A proline on a short helix, with an arginine on one side and a phenylalanine on the other, marked the binding site on the target, a LuxR family transcriptional regulator from Clostridia. The binder was a helical miniprotein of 67 residues. All structures and binding effects described here were computed, and none was measured.

Target sequence: MAEIAFELRPFLNEQGQLISLPAKNKKKLLAIWYLAERIPARRTFTEAEINDAIDDQTTFRDHATLRRELYNHHLLDRTNDGKTYWKEETELTLPEFLAKYC

Starting binder sequence: SEEEAKKAYEIFRKLILSAPSLEEAKKIKDELISFMRKNFPKYLEEVIEMAEDLLEIVKEREERERQ

Folding the sequences together gives this model.
């Protein structure tokens, strides 16, 4: 946790929010993982609730992009109709996650 | 000292992110690198990498504002 925030340091403000999504793939994956760590586990969210949870972690508030990144990297899941979301609990460690998607 | 290097970085970070353009941000980045090379060479490589990340942020912000 502290080491990932250290790696993301240029992209984080004093409140720990992302001020930009990194363009370089490894840094982007770290940012997506960091965001996922801050989504409450073991509950469901409406679309509005997950959007707010994501937006609270950034200054640029682009939940559409970040929700898609989380879903595509198997960190967030949803019903087919997109009305209900939940944090997908991955069995991957961070190094395994980076190895899979880098 | 390490604390002095961190304070200098944070000052320059704020200036780079507040720059009115990518061109101005690059000038401030050059000043940061010169300052760090002279005064804190142990941390120079780390700061160069972080400065590249800061310029990326400014560049993307500038492109977004033009759209």
């Amino acid at each position: 946790m502290a080491e990932i925030a250290f790696e993301l340091r240029p992209f984080l403000n004093e409140q720990g929010q992302l001020i930009s999504l990194p363009a370089k793939n490894k840094k982007k994956l770290l940012a997506i993982w960091y965001l996922a760590e801050r989504i409450p586990a073991r509950r469901t969210f409406t679309e509005a609730e997950i959007n707010d949870a994501i937006d609270d972690q950034t200054t640029f508030r682009d939940h559409a992009t970040l929700r898609r990144e989380l879903y595509n990297h198997h960190l967030l899941d949803r019903t087919n109709d997109g009305k209900t979301y939940w944090k997908e609990e991955t069995e991957l460690t961070l190094p395994e996650f980076l190895a899979k998607y880098c | 000292s390490e604390e002095e290097a961190k304070k200098a970085y944070e000052i320059f970070r704020k200036l780079i992110l507040s720059a009115p353009s990518l061109e101005e941000a690059k000038k401030i980045k050059d000043e940061l690198i010169s300052f760090m090379r002279k005064n804190f060479p142990k941390y120079l490589e780390e700061v160069i990498e972080m400065a590249e990340d800061l310029l990326e942020i400014v560049k993307e912000r500038e492109e977004r504002e033009r759209q």

In the starting model, the binder's third helix lay across target R9, P10 and F11 and along the loop from I19 to A23, while its first helix reached in with R13. This design was the initial reference, meaning the best design so far, on which each variant was built and against which it was judged.

The variant with binder D53→N was flagged for lower predicted affinity. On the third helix, D53 had rested against target P10 and F11 and formed a salt bridge with K27. Asparagine keeps the size but drops the charge, and no reliable complex was modelled with it, suggesting that the salt bridge mattered.

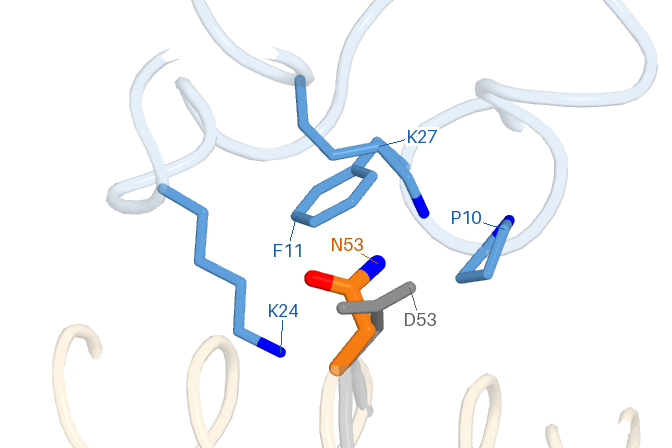
Binder D53→N, overlaid on the reference pose near target P10, F11, K24 and K27, with the old side chain gray, the new one orange and target residues blue. Dashes in these pictures mark polar contacts in a single prediction; the discussion ignores those that don't recur across predictions.

L17→I, on the binder's first helix, was predicted to weaken binding. L17 had only grazed target I19, yet the variant could not be placed with confidence. So light a contact did not explain the loss, though a β-branched side chain may have suited the helix less well.

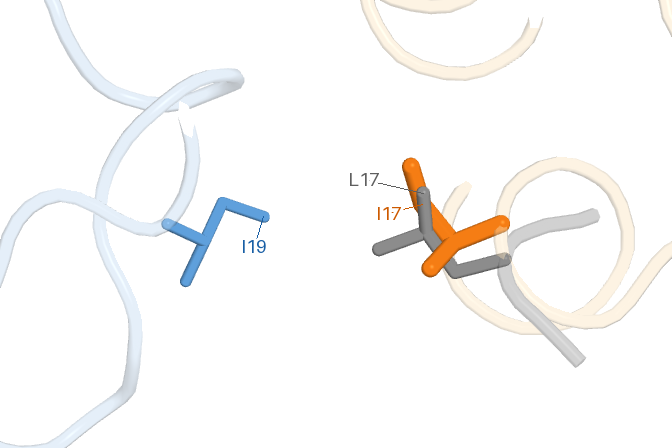
Binder L17→I beside target I19.

Predicted binding after the combined binder changes R13→K, E52→Y and L54→Y was reduced. R13 had hydrogen-bonded to the backbone of target P10 and L12, E52 had brushed K24, and L54 had leaned on P10. The variant had no dependable pose, and the loss could not be assigned to any one change.

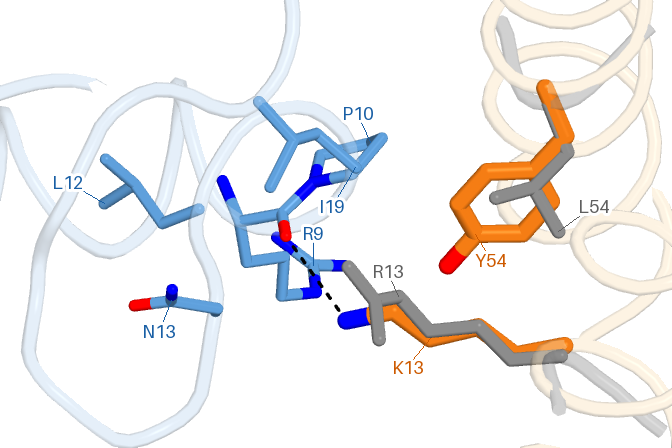
Binder R13→K and L54→Y near target R9, P10, L12, N13 and I19.

D53→A on the binder brought computed binding down against the reference. Alanine could neither pair with target K27 nor offer as much surface to P10 and F11, and its binding mode was unresolved. Together with the asparagine result, this pointed to a need for the negative charge.

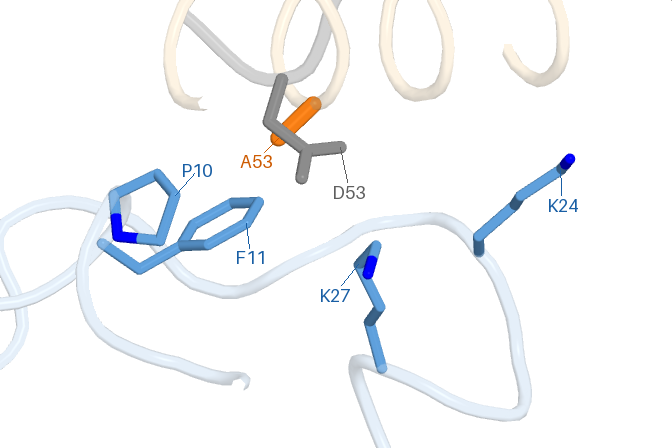
Binder D53→A near target P10, F11, K24 and K27.

What binder I57→L produced was weaker predicted binding. I57, on the third helix, had nestled against target F11, I19 and S20, whereas the leucine variant found no convincing placement. Both residues are hydrophobic and equal in size, so this patch probably discriminated by shape.

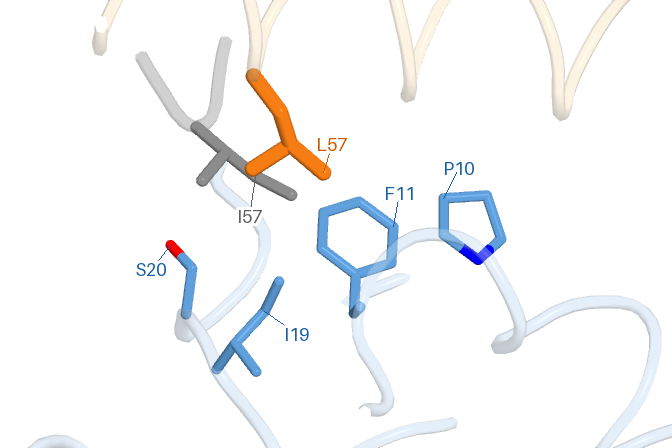
Binder I57→L against target P10, F11, I19 and S20.

The affinity of the binder's R13→V variant was estimated to be lower than that of the reference. Valine's short, nonpolar side chain cannot donate the hydrogen bonds that arginine made to the backbone of target P10 and L12, which may be why the pose became uncertain.

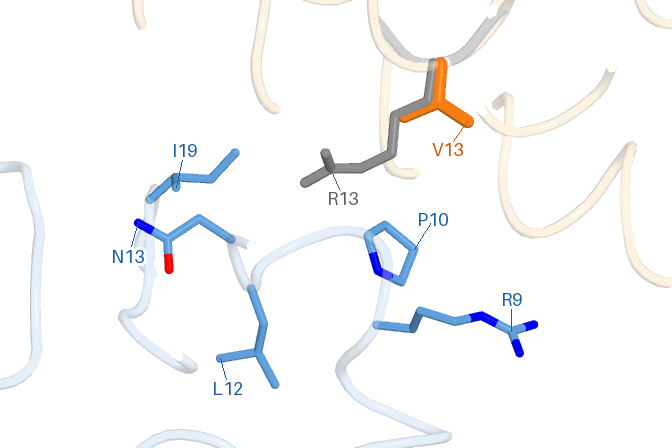
Binder R13→V, overlaid on the reference pose near target R9, P10 and L12.

Binder R13→Y was flagged for a drop in predicted affinity, and the model settled on no clear complex. Tyrosine offers more reach than valine and a hydroxyl, but its rigid, neutral ring seemed a poor substitute for a flexible, positive donor at the target's P10 and L12 backbone.

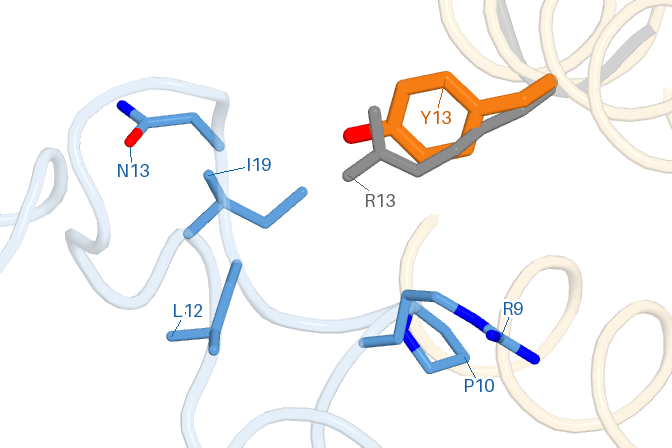
Binder R13→Y, overlaid on the reference pose near target R9, P10 and L12.

K42→G, early in the binder's third helix, had essentially no effect on predicted binding. Neither residue kept a lasting contact with the target. Elsewhere, binder R13 gained packing and a backbone hydrogen bond with target R9, perhaps offset by the approach of their positive charges. The change was not kept.

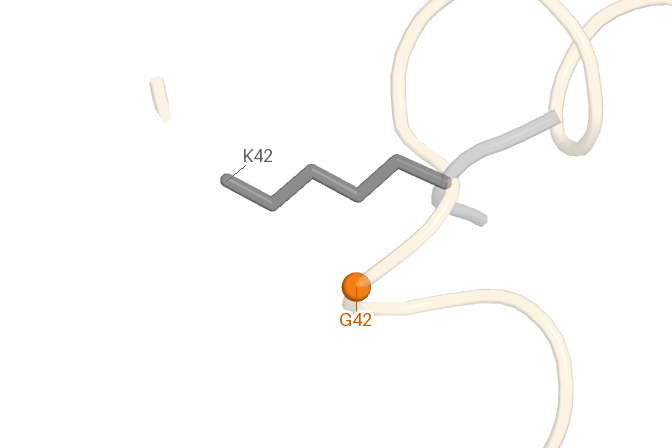
Binder K42→G, with no target residue near enough to draw.

Binding to the target after binder E56→L was predicted to be reduced. E56, on the third helix, had lain against target A23 and hydrogen-bonded to its backbone. Leucine gave no trustworthy pose, suggesting that nonpolar packing alone could not replace that bond.

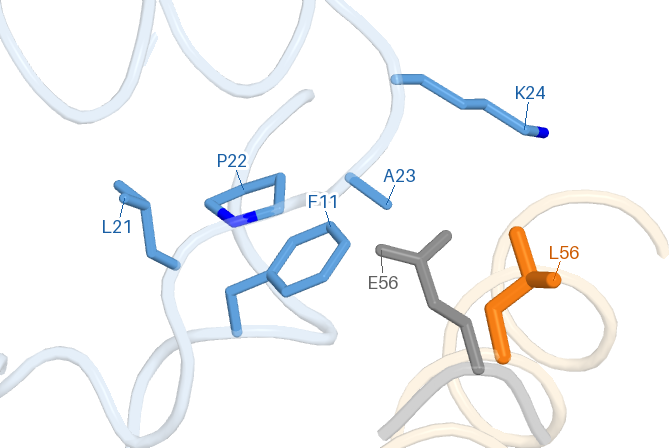
Binder E56→L near target F11, L21, P22, A23 and K24.

E60→Q on the binder sent computed binding far above that of the reference. Near the end of the third helix, E60 had hydrogen-bonded to target S20. Glutamine kept that bond and added one to the backbone of L21, plausibly because its amide can donate to a carbonyl, which a charged carboxylate cannot. Binder R13 also gained packing against target P10, and binder E56 against F11. This variant became the reference.

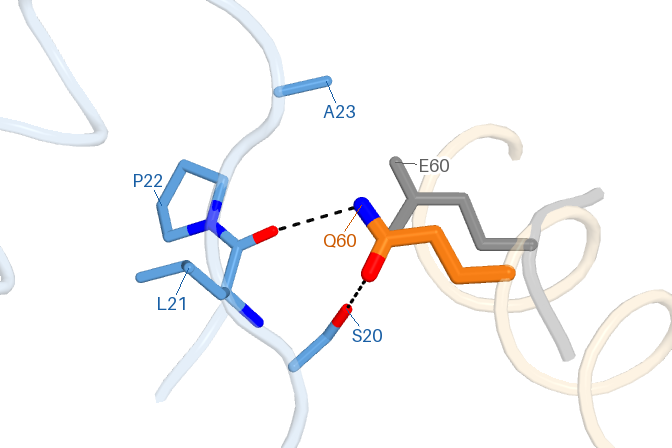
Binder E60→Q beside target S20, L21, P22 and A23.

What binder L17→F, E49→T and E52→F produced together was much weaker predicted binding. In the reference, E49 had formed a salt bridge with target K27, while L17 and E52 had skimmed I19 and K24 respectively. No credible complex emerged. Removing two acids near two target lysines was a possible cause, though the changes were not tested separately.

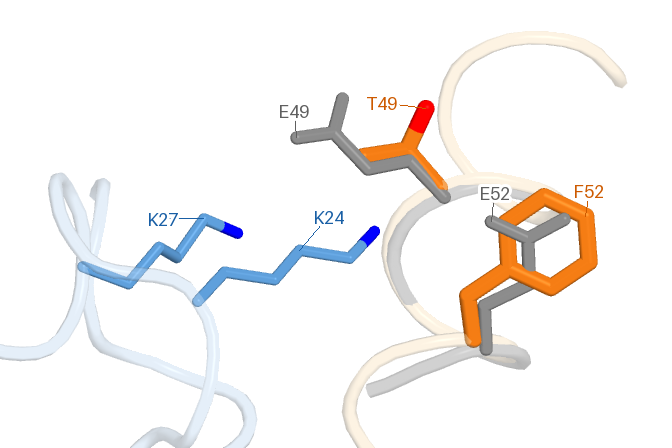
Binder E49→T and E52→F, overlaid on the reference pose near target K24 and K27.

With binder L17→Y, E46→Q and E56→Q, affinity was estimated to be far below that of the reference. L17 had sat at the fringe of target I19, E46 had paired with R9, and E56 had contacted F11, P22 and A23 while bonding to the A23 backbone. The variant's placement was uncertain. Lost negative charge, added bulk at position 17, or both could have been responsible.

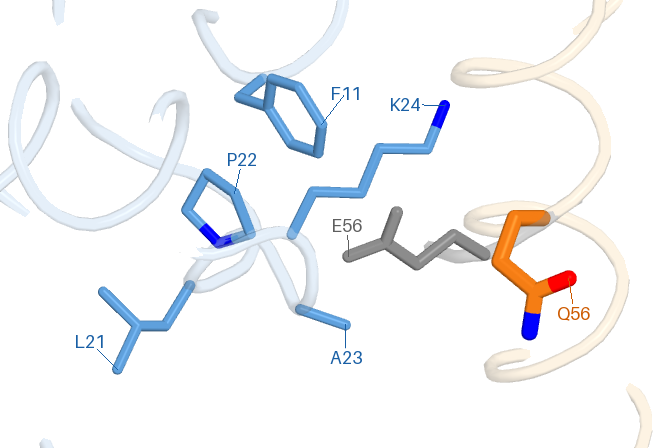
Binder E56→Q near target F11, L21, P22, A23 and K24.

Binder I57→V was flagged for decreased predicted affinity. Valine touched the same target residues, F11, I19 and S20, with one carbon fewer. Elsewhere, binder E46 lost its salt bridge to target R9 while binder E10 gained one, and binder R13 lost its packing on P10. Binder R64 gained a hydrogen bond to the target's I19 backbone, and binder E49 drew near the like-charged target E7. The smaller side chain may have shifted the interface unfavorably on balance.

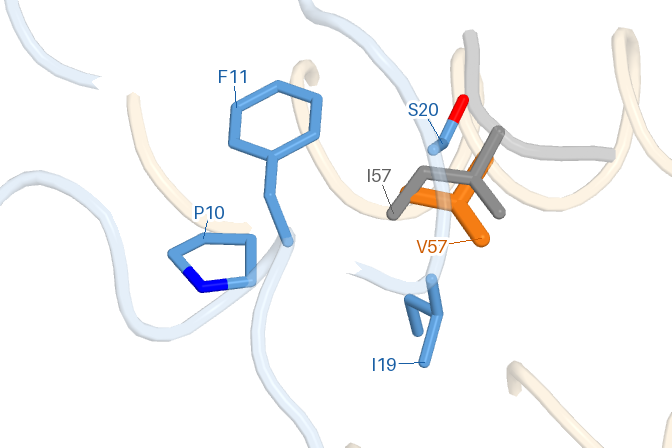
Binder I57→V against target P10, F11, I19 and S20.

Together, binder R13→A, E46→D and Q60→M were predicted to weaken binding greatly. They removed the side chains that had hydrogen-bonded to target P10, L12, S20 and L21, and shortened the acid paired with R9. With several polar anchors altered at once and no reliable pose, their shares of the loss stayed unknown.

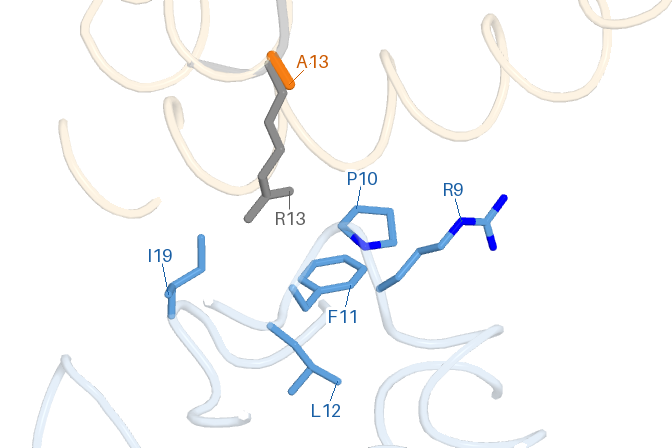
Binder R13→A, overlaid on the reference pose near target R9, P10, F11 and L12.

Modelled binding after Y9→L, on the binder's first helix, was sharply reduced. Y9 had made only glancing contact with target P10, yet the leucine variant had no well-defined binding mode. The contacts did not account for so large an effect; the ring may have helped support the binder's own helices.

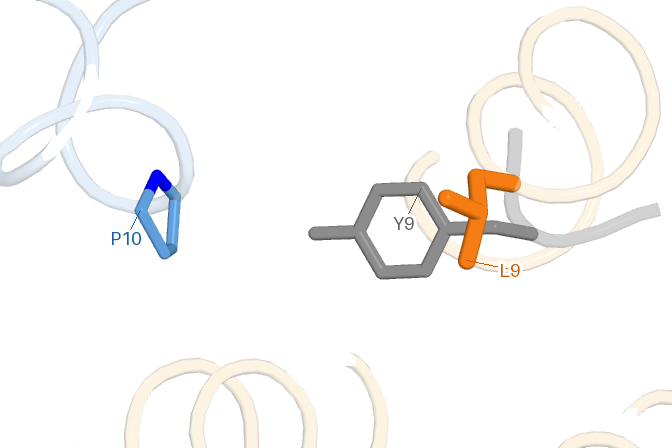
Binder Y9→L beside target P10.

M50→L on the binder moved predicted binding up against the reference. From the third helix, leucine covered target R9 and P10 as methionine had, and binder R64 gained packing against target F60. A less flexible hydrophobic side chain may have fitted this surface at a lower entropic cost. The variant, carrying both Q60 and L50, became the reference.

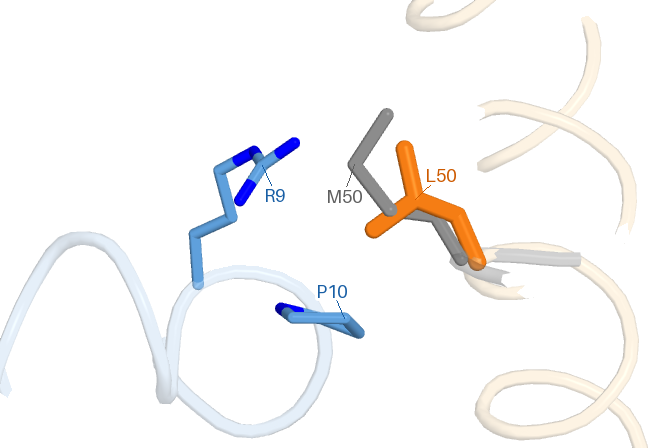
Binder M50→L against target R9 and P10.

What binder R13→K, L32→Y and I57→V produced together was tighter predicted binding. K13 hydrogen-bonded to the backbone of target R9 and L12, where arginine had bonded to P10 and L12 and pressed on P10. Position 32, on the second helix, had no persistent target contact before or after, and V57 kept the contacts with F11, I19 and S20. Binder Y9 gained packing against target R9, binder L54 against P10, and binder R64 bonded to the I19 backbone. I57→V had fared worse alone, before L50 was present, and R13→K had belonged to a losing variant. Their effects therefore may have depended on context, and no single change could take the credit. All three were kept.

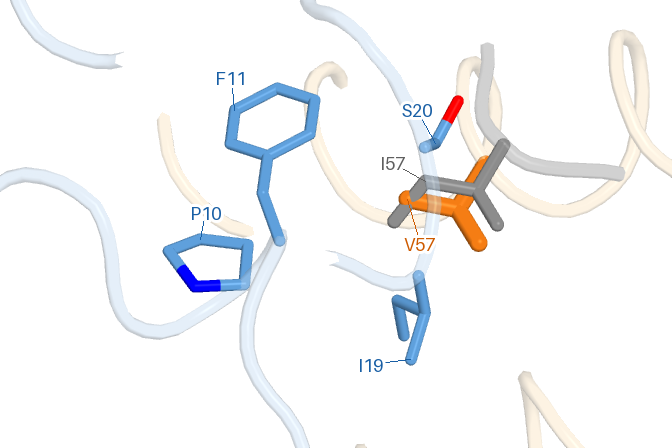
Binder I57→V near target P10, F11, I19 and S20.

That variant was the best overall. It carried R13→K, L32→Y, M50→L, I57→V and E60→Q, had a confidently modelled interface, and was predicted to bind far better than the starting design.

Final binder sequence: SEEEAKKAYEIFKKLILSAPSLEEAKKIKDEYISFMRKNFPKYLEEVIELAEDLLEVVKQREERERQ

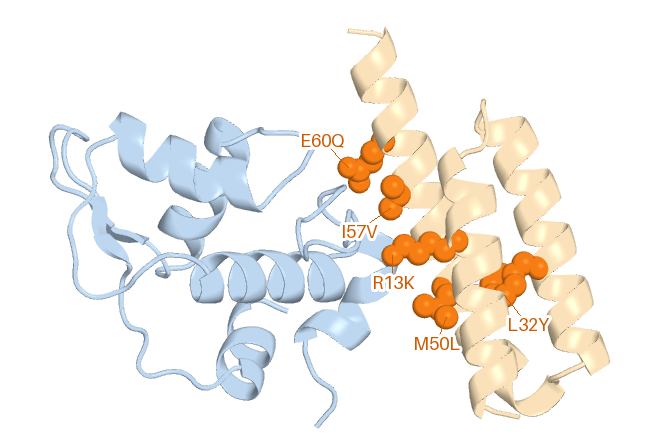
The whole final complex, with the target pale blue, the binder pale orange and the side chains that differ from the start as orange spheres.

For this target, the predictions favored a helix with a compact hydrophobic center: leucines at binder positions 50 and 54 over target P10, and a β-branched residue at 57 against F11, I19 and S20. Isoleucine was preferred there among single changes, and valine advanced only in combination. Around that center they favored hydrogen bonds to exposed target backbone, from a long, positive side chain at binder 13, glutamate at 56 and, most clearly, glutamine at 60, with binder R64 adding another.

The favored design also set binder E46 against target R9, binder E49 and D53 against K27, and binder E52 against K24, although among these acids only D53 was tested alone. The predictions argued against neutralizing binder D53, placing valine or tyrosine at 13, putting leucine at 9, 56 or 57, or exchanging L17 for isoleucine.